The target is a Novel toxin 15 domain-containing protein from the Terrabacteria group, possibly just one domain of it: MNFKRKDKHDSKEFTRQLKDQEKGMNELTVDEYLKNRDRYIAEGRAIEGNAAQKMARQEALKDKIAELRKQGLSRADATKKASEWLETKAALHNPDQIAGGRADIIGGMGDKRVNSSIGSQWKYRIDVVDEQIREIAKNMSPDQLKNTYLNVKLTH

The starting design is an 85-residue minibinder: LLRLLGDDGDADALREALASLRRRIARMRRSFGYEFRFIEEDDDSGSSPRDKARKRRALERRYRRYLREYESRARSLERRIAAAE

This is the structural model for those sequences.
Amino acid sequence: MNFKRKDKHDSKEFTRQLKDQEKGMNELTVDEYLKNRDRYIAEGRAIEGNAAQKMARQEALKDKIAELRKQGLSRADATKKASEWLETKAALHNPDQIAGGRADIIGGMGDKRVNSSIGSQWKYRIDVVDEQIREIAKNMSPDQLKNTYLNVKLTH
Amino acid sequence: LLRLLGDDGDADALREALASLRRRIARMRRSFGYEFRFIEEDDDSGSSPRDKARKRRALERRYRRYLREYESRARSLERRIAAAE
């Protein structure tokens, strides 16, 4: 399944995040994918991970300040730069919740604009993938659903 | 689109799936660790010790439910790897 990188987005960051989405999807059994997908269709983006996101962001900020302090910045300058850096970052869910990700499993931090771009592109791609998975799954036993993994390819 | 990992599946593919699942379990443990810490460190919501204990117990139930699911998958993969050798 092909995604598009916009020229303004860093190529290395886009490749990293898209590969993490692919890995995250391929960690899902058909059973887990369908359950998470059904929840997303019924309820939208889940909020049970918001506390984890807040704490993950606080830890990322602390680590960035320490990194900048080691580079020689004052505490004030390091805090200001780290805060500006953090405003460019989003907590990653690998895969995106729209594509079967769990809200309460944080996959790290990444560039916010790249994450939003990939998420937006899922909106136009997920329904086709979901239909294909459900067509195959309707003939599967409960044991098969729990033992069959997704195998998607995400390219750009 | 879908790959099937059956009882006679490739052992190398099964080992990769197990390694990937173990990395996912580690991410889950870290994420839930953040949530537990948030409950402990929450001074702003006015939560009583009883309220915090209630939230922690609910979080423990959710965490253990997910952990059982993933550990059951890990045991299934380990059995399938042994059968494929």
């Amino acid at each position: 399944m092909n995604f598009k990188r916009k020229d303004k987005h860093d190529s290395k960051e886009f490749t990293r995040q898209l590969k993490d989405q692919e890995k995250g999807m391929n960690e899902l059994t058909v059973d887990e994918y369908l359950k998470n997908r059904d929840r997303y269709i019924a309820e939208g983006r889940a909020i049970e991970g918001n506390a984890a996101q807040k704490m993950a962001r606080q830890e990322a900020l602390k680590d960035k300040i320490a990194e900048l302090r080691k580079q020689g910045l004052s505490r004030a300058d390091a805090t200001k730069k780290a805060s500006e850096w953090l405003e460019t970052k989003a907590a990653l869910h690998n895969p995106d919740q729209i594509a079967g990700g769990r809200a309460d499993i944080i996959g790290g931090m990444g560039d916010k604009r790249v994450n939003s771009s990939i998420g937006s592109q899922w909106k136009y791609r997920i329904d086709v993938v979901d239909e294909q998975i459900r067509e195959i799954a309707k003939n599967m036993s409960p044991d098969q659903l729990k033992n069959t993994y997704l195998n998607v390819k995400l390219t750009h | 689109l879908l790959r099937l990992l059956g009882d006679d599946g490739d052992a190398d593919a099964l080992r990769e799936a197990l390694a990937s699942l173990r990395r996912r379990i580690a991410r889950m443990r870290r994420s839930f660790g953040y949530e537990f810490r948030f409950i402990e460190e929450d001074d702003d919501s006015g939560s009583s010790p009883r309220d915090k204990a209630r939230k922690r117990r609910a979080l423990e139930r959710r965490y253990r439910r997910y952990l059982r699911e993933y550990e059951s998958r890990a045991r299934s993969l380990e059995r399938r790897i042994a059968a494929a050798e």

The binder meets the target with a short strand and two helices. The strand and the loop before it lie along target T148 to N151, beside the hydrophobic I133 and I136. The first helix runs from target E27, past the loop holding R102, D104 and I105, to a helical patch around M55 and E59. The second helix faces the same loop, along with target E32, N147 and Y149.

Nothing here rests on measurement: every structure and every effect on binding is predicted. Mutations are always in the binder, and each mutant is compared with the parent, the best design so far. Because mutations come in pairs, their separate effects can only be inferred.

The first mutant combines L2->I and F38->Y. L2, in the opening loop, rests on target I133 and I136, while F38, in the first helix, lies against target A51, K54 and M55. The predicted effect on target engagement is an improvement, and this mutant becomes the parent. I2 contacts target V129, Q132, I133 and V152, and its backbone hydrogen-bonds to Q132. Y38 keeps the old ring's partners. The branched isoleucine may fit its largely hydrophobic patch better, though the tyrosine could also contribute.

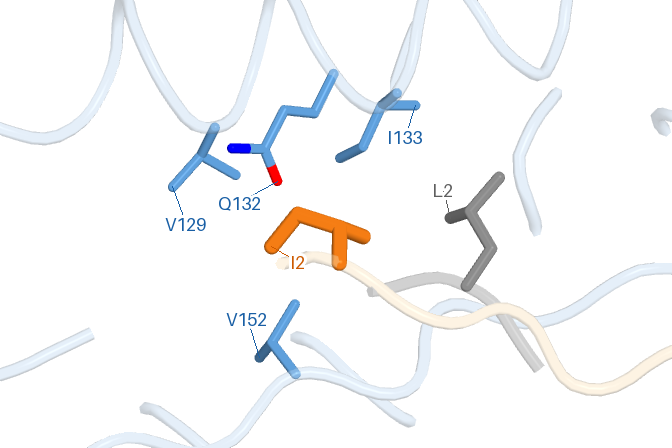
L2->I beside target V129, Q132, I133 and V152, with the old binder laid onto the new pose, the old side chain gray, the new one orange and target residues blue. Only one of the repeated predictions is pictured each time, with dashes for its possible hydrogen bonds; only those that persist from model to model count as bonds in the text.

Next come R24->W and E35->H, both in the first helix. R24 forms salt bridges with target E27 and E32 and a hydrogen bond to the backbone of target N94; E35 touches target A51 and A52. If these mutations are applied, predicted binding goes down sharply. The mutant cannot be placed reliably on the target, so there are no new contacts to read. Tryptophan may be too bulky here, but the histidine could also be responsible.

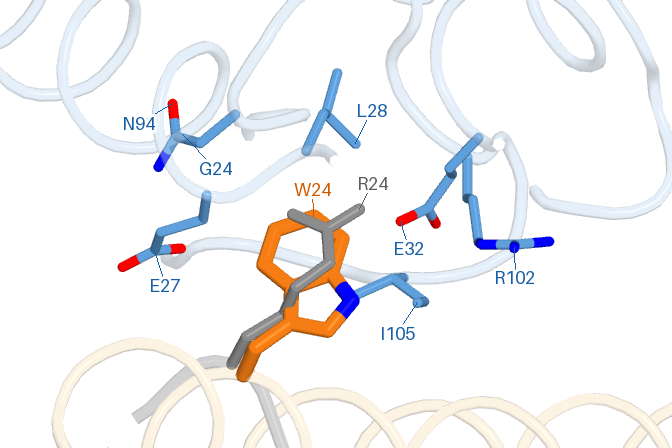
R24->W with target E27, E32, N94, R102 and I105.

R27->L and Y66->K alter one residue in each helix. R27 pairs with the charge of target E27, and Y66 lies across target R102, D104 and I105, hydrogen-bonding to D104. This mutant shows much poorer predicted binding. L27 touches target G107 but cannot make the salt bridge, and binder S20 loses its hydrogen bond to target E27. K66 retains only target R102, putting positive charge against positive charge. Both changes plausibly hurt.

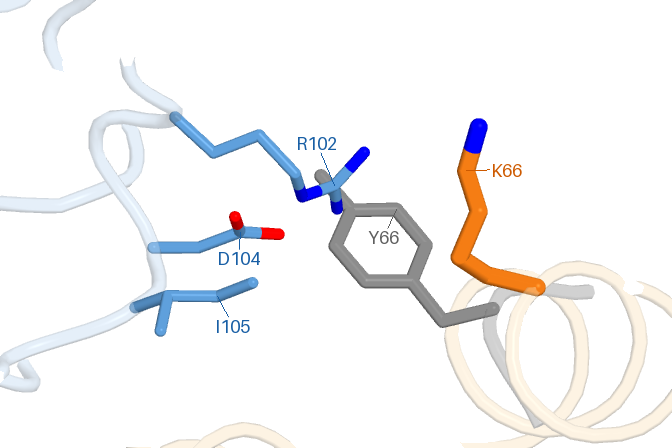
Y66->K with target R102, D104 and I105.

R3, in the strand, touches target N151 and pairs with it backbone to backbone, while S31, in the first helix, hydrogen-bonds to the backbone of target I106. When it comes to R3->A with S31->I, modelled binding gets far worse. No dependable pose emerges. Alanine can still make backbone hydrogen bonds, although it favors strands less, whereas isoleucine has no hydroxyl and needs more room. That makes position 31 the likelier suspect.

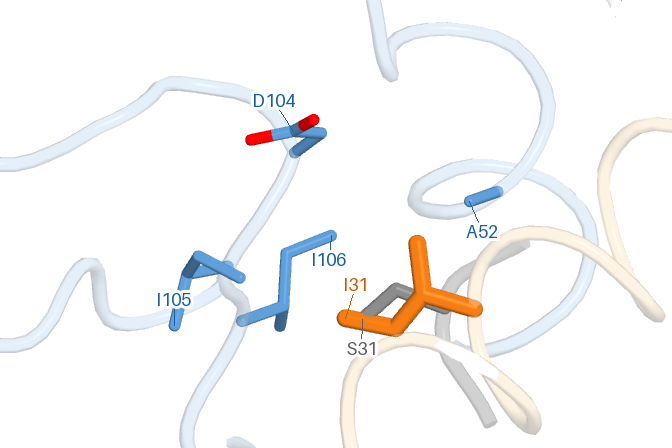
S31->I with target A52, D104, I105 and I106.

A17->T and R24->L both fall in the first helix. A17 has no lasting contact, and R24 still engages target E27, E32 and N94. The predicted grip on the target tightens, and this mutant becomes the parent. T17 reaches target Y149, and L24 nestles against target E27 and I105. The arginine's salt bridges are evidently dispensable in this combination. Leucine may supply useful nonpolar contact without the bulk of tryptophan, but the credit could equally lie with threonine.

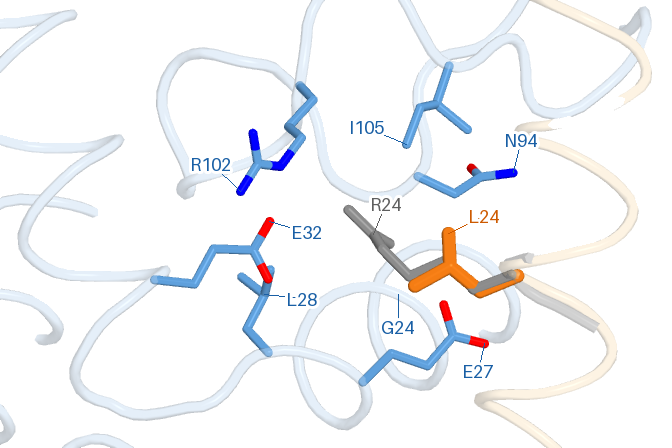
R24->L with target E27, E32, N94, R102 and I105.

The next pair is I2->A and E69->I. I2 covers target V129, Q132, I133 and V152. E69, in the second helix, forms a salt bridge with target R102 while sitting near the like charge of target E32. Predicted engagement is greatly reduced. A2 keeps the backbone hydrogen bond but packs only against target I133, and I69 finds no steady partner. Binder Y66 also lets go of target D104. The lost packing and charge pairing probably outweigh any relief from repulsion.

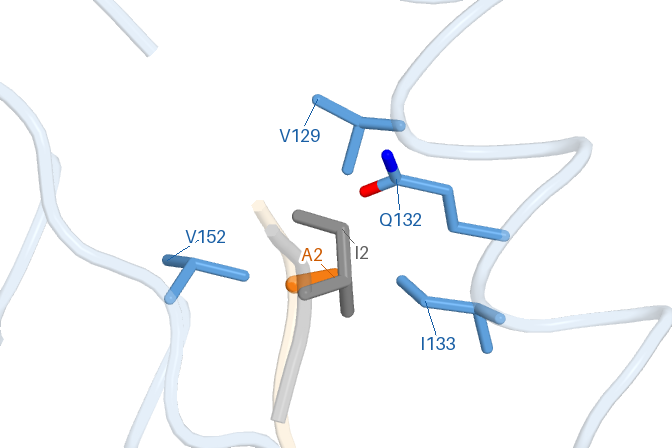
I2->A with target V129, Q132, I133 and V152.

Consider L4->A with F32->W. L4 points from the strand into target V30, I136, T148 and L150, while F32, in the first helix, only grazes target D104. With these mutations, binding is expected to fall steeply. A4 just brushes target N147 and T148, and W32 makes no stable contact. Binder L1 now meets target I133, I136 and N151, while I2 leaves target V129 and Q132. This suggests that the strand slips without leucine to anchor it.

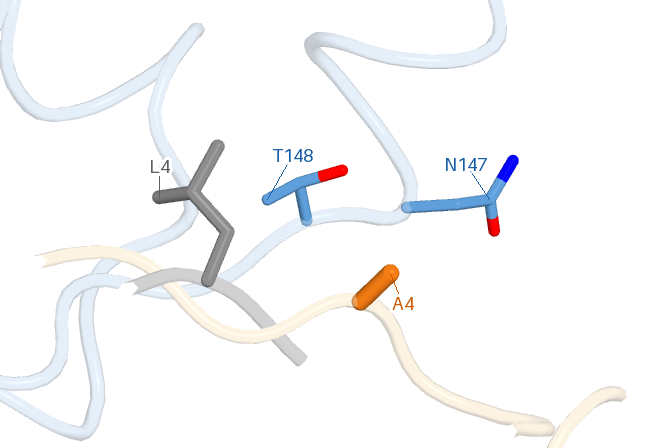
L4->A near target N147 and T148, with the old binder laid onto the new pose.

R27->N and R73->Y each replace an arginine. R27 pairs with target E27. R73, in the second helix, rests on target T29 and forms a salt bridge with target E32, though it is also near the positive target R102. The mutant shows far poorer computed binding. N27 only skims target I105, I106 and G107, and Y73 holds just T29. Binder E69 also loses its salt bridge to target R102. Neutral side chains seem a poor match for the target's glutamates.

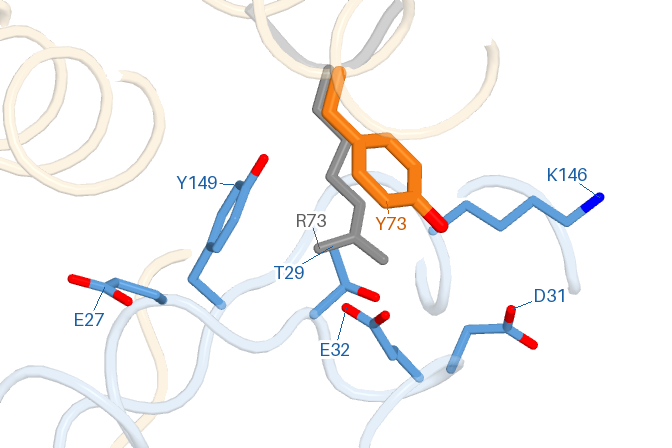
R73->Y with target E27, T29, E32 and Y149.

L1, at the binder's tip, lightly touches target Q132, and R80, late in the second helix, hydrogen-bonds to the backbone of target N147. As for L1->Y with R80->W, predicted binding stays about where it was, and the parent is kept. Y1 settles against target Q132 and W80 against target N147 and Y149, but both R80 and binder S76 give up their hydrogen bonds to N147. Added packing may roughly offset the lost polar contacts.

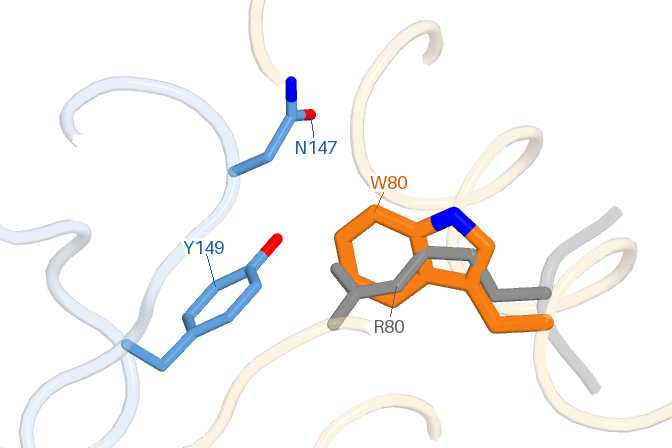
R80->W with target N147 and Y149.

L21->V and L77->F approach target Y149 from different helices: L21 grazes it and L77 sits against it. The modelled grip loosens greatly. V21 and F77 keep much the same contacts, so these alone do not explain the drop. Elsewhere, binder T17 leaves target Y149 and binder S76 loses its hydrogen bond to target N147. The altered shapes may disturb how the helices sit together.

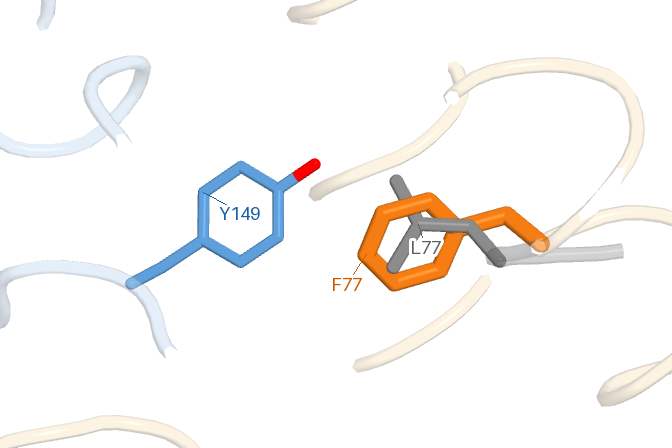
L77->F with target Y149.

R27->V and M28->W change neighbors in the first helix, where R27 pairs with target E27 and M28 leans on target I105. The predicted effect on engagement is a large reduction, and no trustworthy pose is found. Valine cannot form the salt bridge and is a weak helix former, while tryptophan may not fit where flexible methionine does.

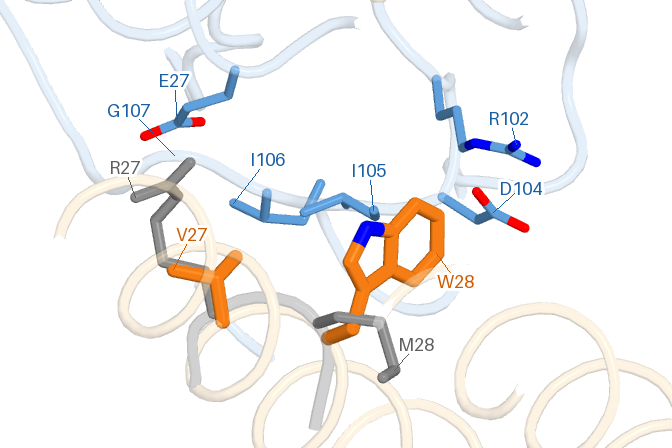
R27->V and M28->W near target E27, R102, D104 and I105, with the mutant laid onto the parent's pose.

L24->A and L77->V shorten two leucines, the first lying against target E27 and I105 and the second against target Y149. If both are applied, computed binding drops a long way. A24 hardly reaches E27, and V77 hardly reaches Y149. Even binder I2 and L4 lose some of their contacts. The smaller side chains probably leave gaps that unsettle the wider interface.

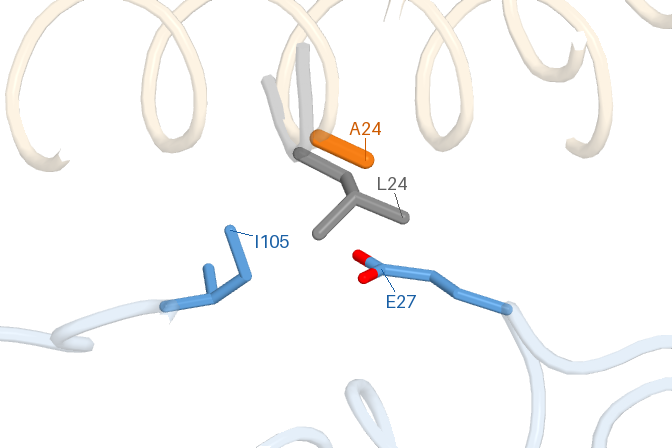
L24->A with target E27 and I105.

In L4->P with R73->M, the old leucine sits among target V30, I136, T148 and L150, and the old arginine engages target T29 and E32. The mutant shows much weaker predicted binding. P4 has only glancing contact with target N147 and T148, and M73 with target T29 and Y149. Binder L1 again moves onto target I133 and N151. Proline lacks both leucine's reach and a backbone NH, so the strand likely shifts, while methionine forfeits the salt bridge.

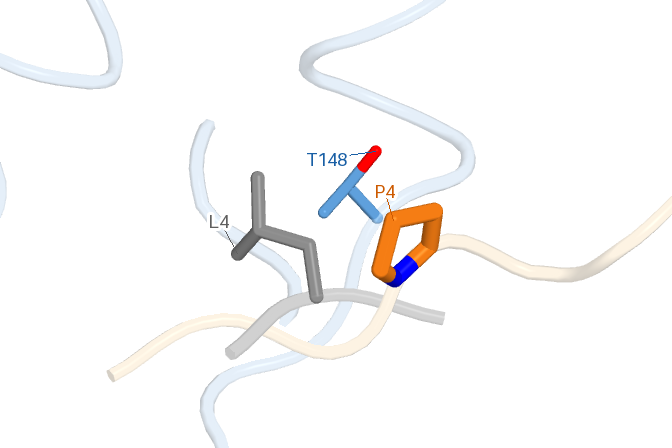
L4->P near target T148, with the old binder laid onto the new pose.

L4->S revisits that hydrophobic cluster, this time alongside S20->N. S20, in the first helix, touches target E27 and hydrogen-bonds to it. For this pair, predicted binding gets worse. S4 merely brushes target T148, N20 loses the hydrogen bond, and binder R3 no longer pairs with the backbone of target N151. Like alanine and proline, serine appears unable to fill leucine's space. The contacts do not explain why this loss is milder than theirs.

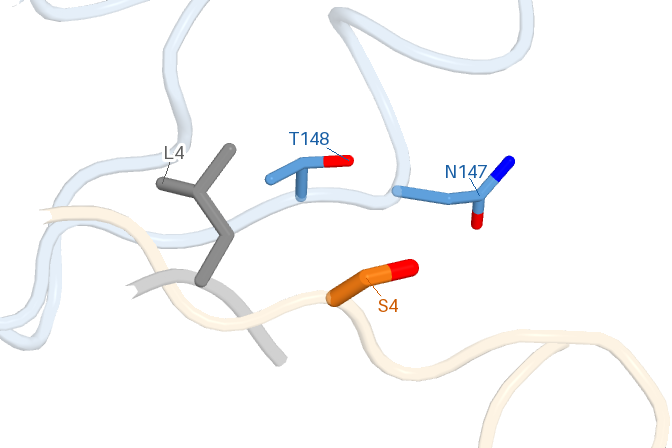
L4->S near target N147 and T148, with the old binder laid onto the new pose.

R62->L and L77->K both lie in the second helix, where R62 forms a salt bridge with target D104 and L77 rests on target Y149. The predicted grip loosens severely, and the mutant has no well-defined pose. The pair removes a charge that has a partner and adds one at a nonpolar contact, either of which could account for the result.

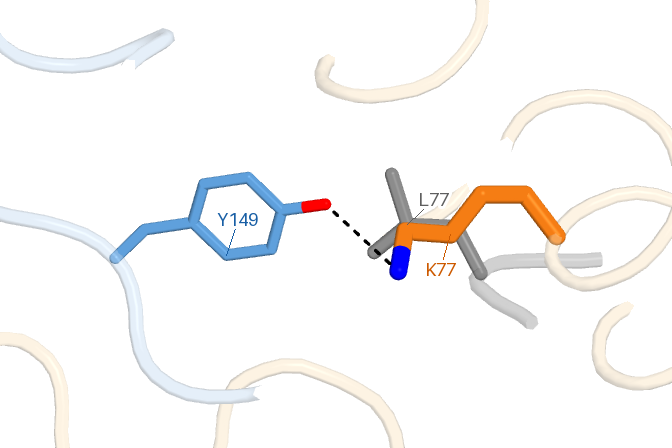
L77->K with target Y149.

R62->E and L77->I alter the same contacts with target D104 and Y149. Modelled engagement is much lower than the parent's. I77 still lies against Y149, but E62 now faces D104 with a like charge, and binder Y66 loses its hydrogen bond to that residue. Repulsion is the obvious explanation. Still, every mutant that replaces L77 fares badly, so even isoleucine may carry a cost.

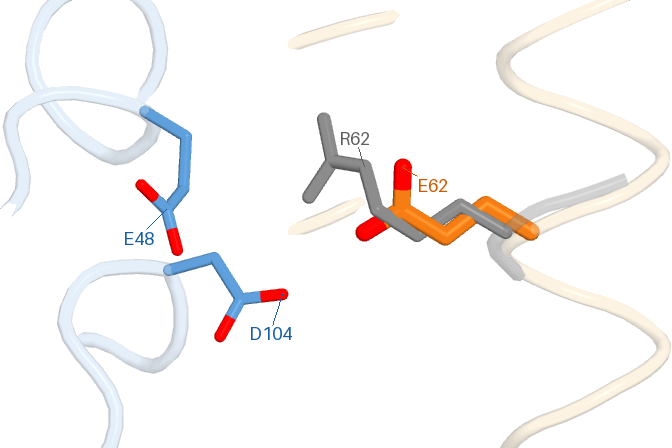
R62->E with target E48 and D104.

S31->K and Y34->S sit a turn apart in the first helix. S31 touches target I105 and hydrogen-bonds to the backbone of target I106. Y34 spreads over target A52, M55, A56 and E59, hydrogen-bonding to E59. With these mutations, binding is predicted to go down heavily. K31 forms a salt bridge with target E59 and S34 still hydrogen-bonds to it, but the ring's packing and the link to I106 are gone, as is the salt bridge of binder R27. The new charge pair apparently cannot make up for them.

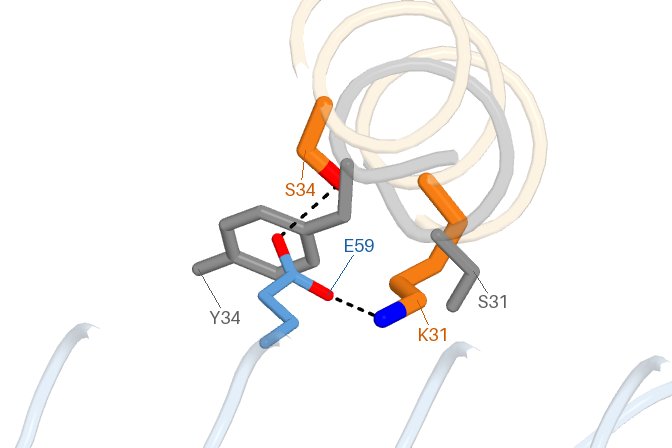
Y34->S and S31->K near target E59, with the old binder laid onto the new pose.

The best design overall carries L2->I, A17->T, R24->L and F38->Y. It is predicted to bind far better than the starting design, with a confidently modelled interface: LIRLLGDDGDADALRETLASLRRLIARMRRSFGYEFRYIEEDDDSGSSPRDKARKRRALERRYRRYLREYESRARSLERRIAAAE

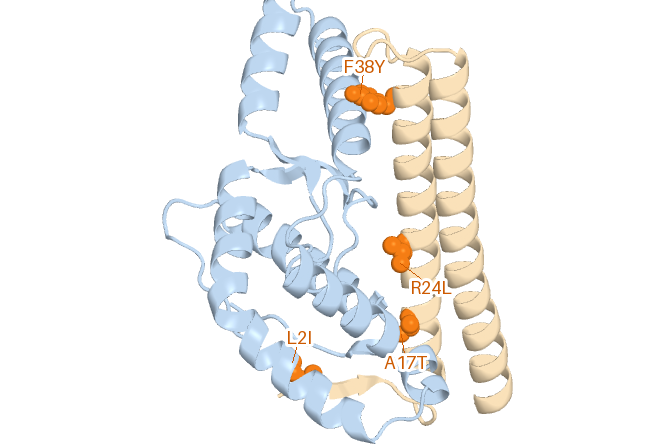
The final complex, with the target pale blue, the binder pale orange and the side chains that differ from the start as orange spheres.

For this target, the predictions favor a binder strand paired with the backbone of target Y149 and N151 and held by aliphatic side chains: isoleucine at position 2 against target V129, I133 and V152, and leucine at 4 against target V30, I136 and L150. Along the helices, they favor leucine at 24 and methionine at 28 beside target I105, and threonine at 17 and leucine at 77 on target Y149. Tyrosines suit position 34 on the target's M55 and E59 patch, 38 beside it, and 66 across the target's R102 to I105 loop.

They also favor matched charges, with binder R27, R62, E69 and R73 facing target E27, D104, R102 and E32 respectively. Small serines at 20 and 31 supply hydrogen bonds to target E27 and I106, while positions 1 and 80 appear to tolerate aromatic rings.

The changes to avoid are shrinking positions 2, 4, 24 or 34, crowding 24, 28 or 31, replacing L77, and neutralizing those matched charges or placing a like charge against target R102 or D104. Each of these preferences is inferred from paired mutations and remains a prediction.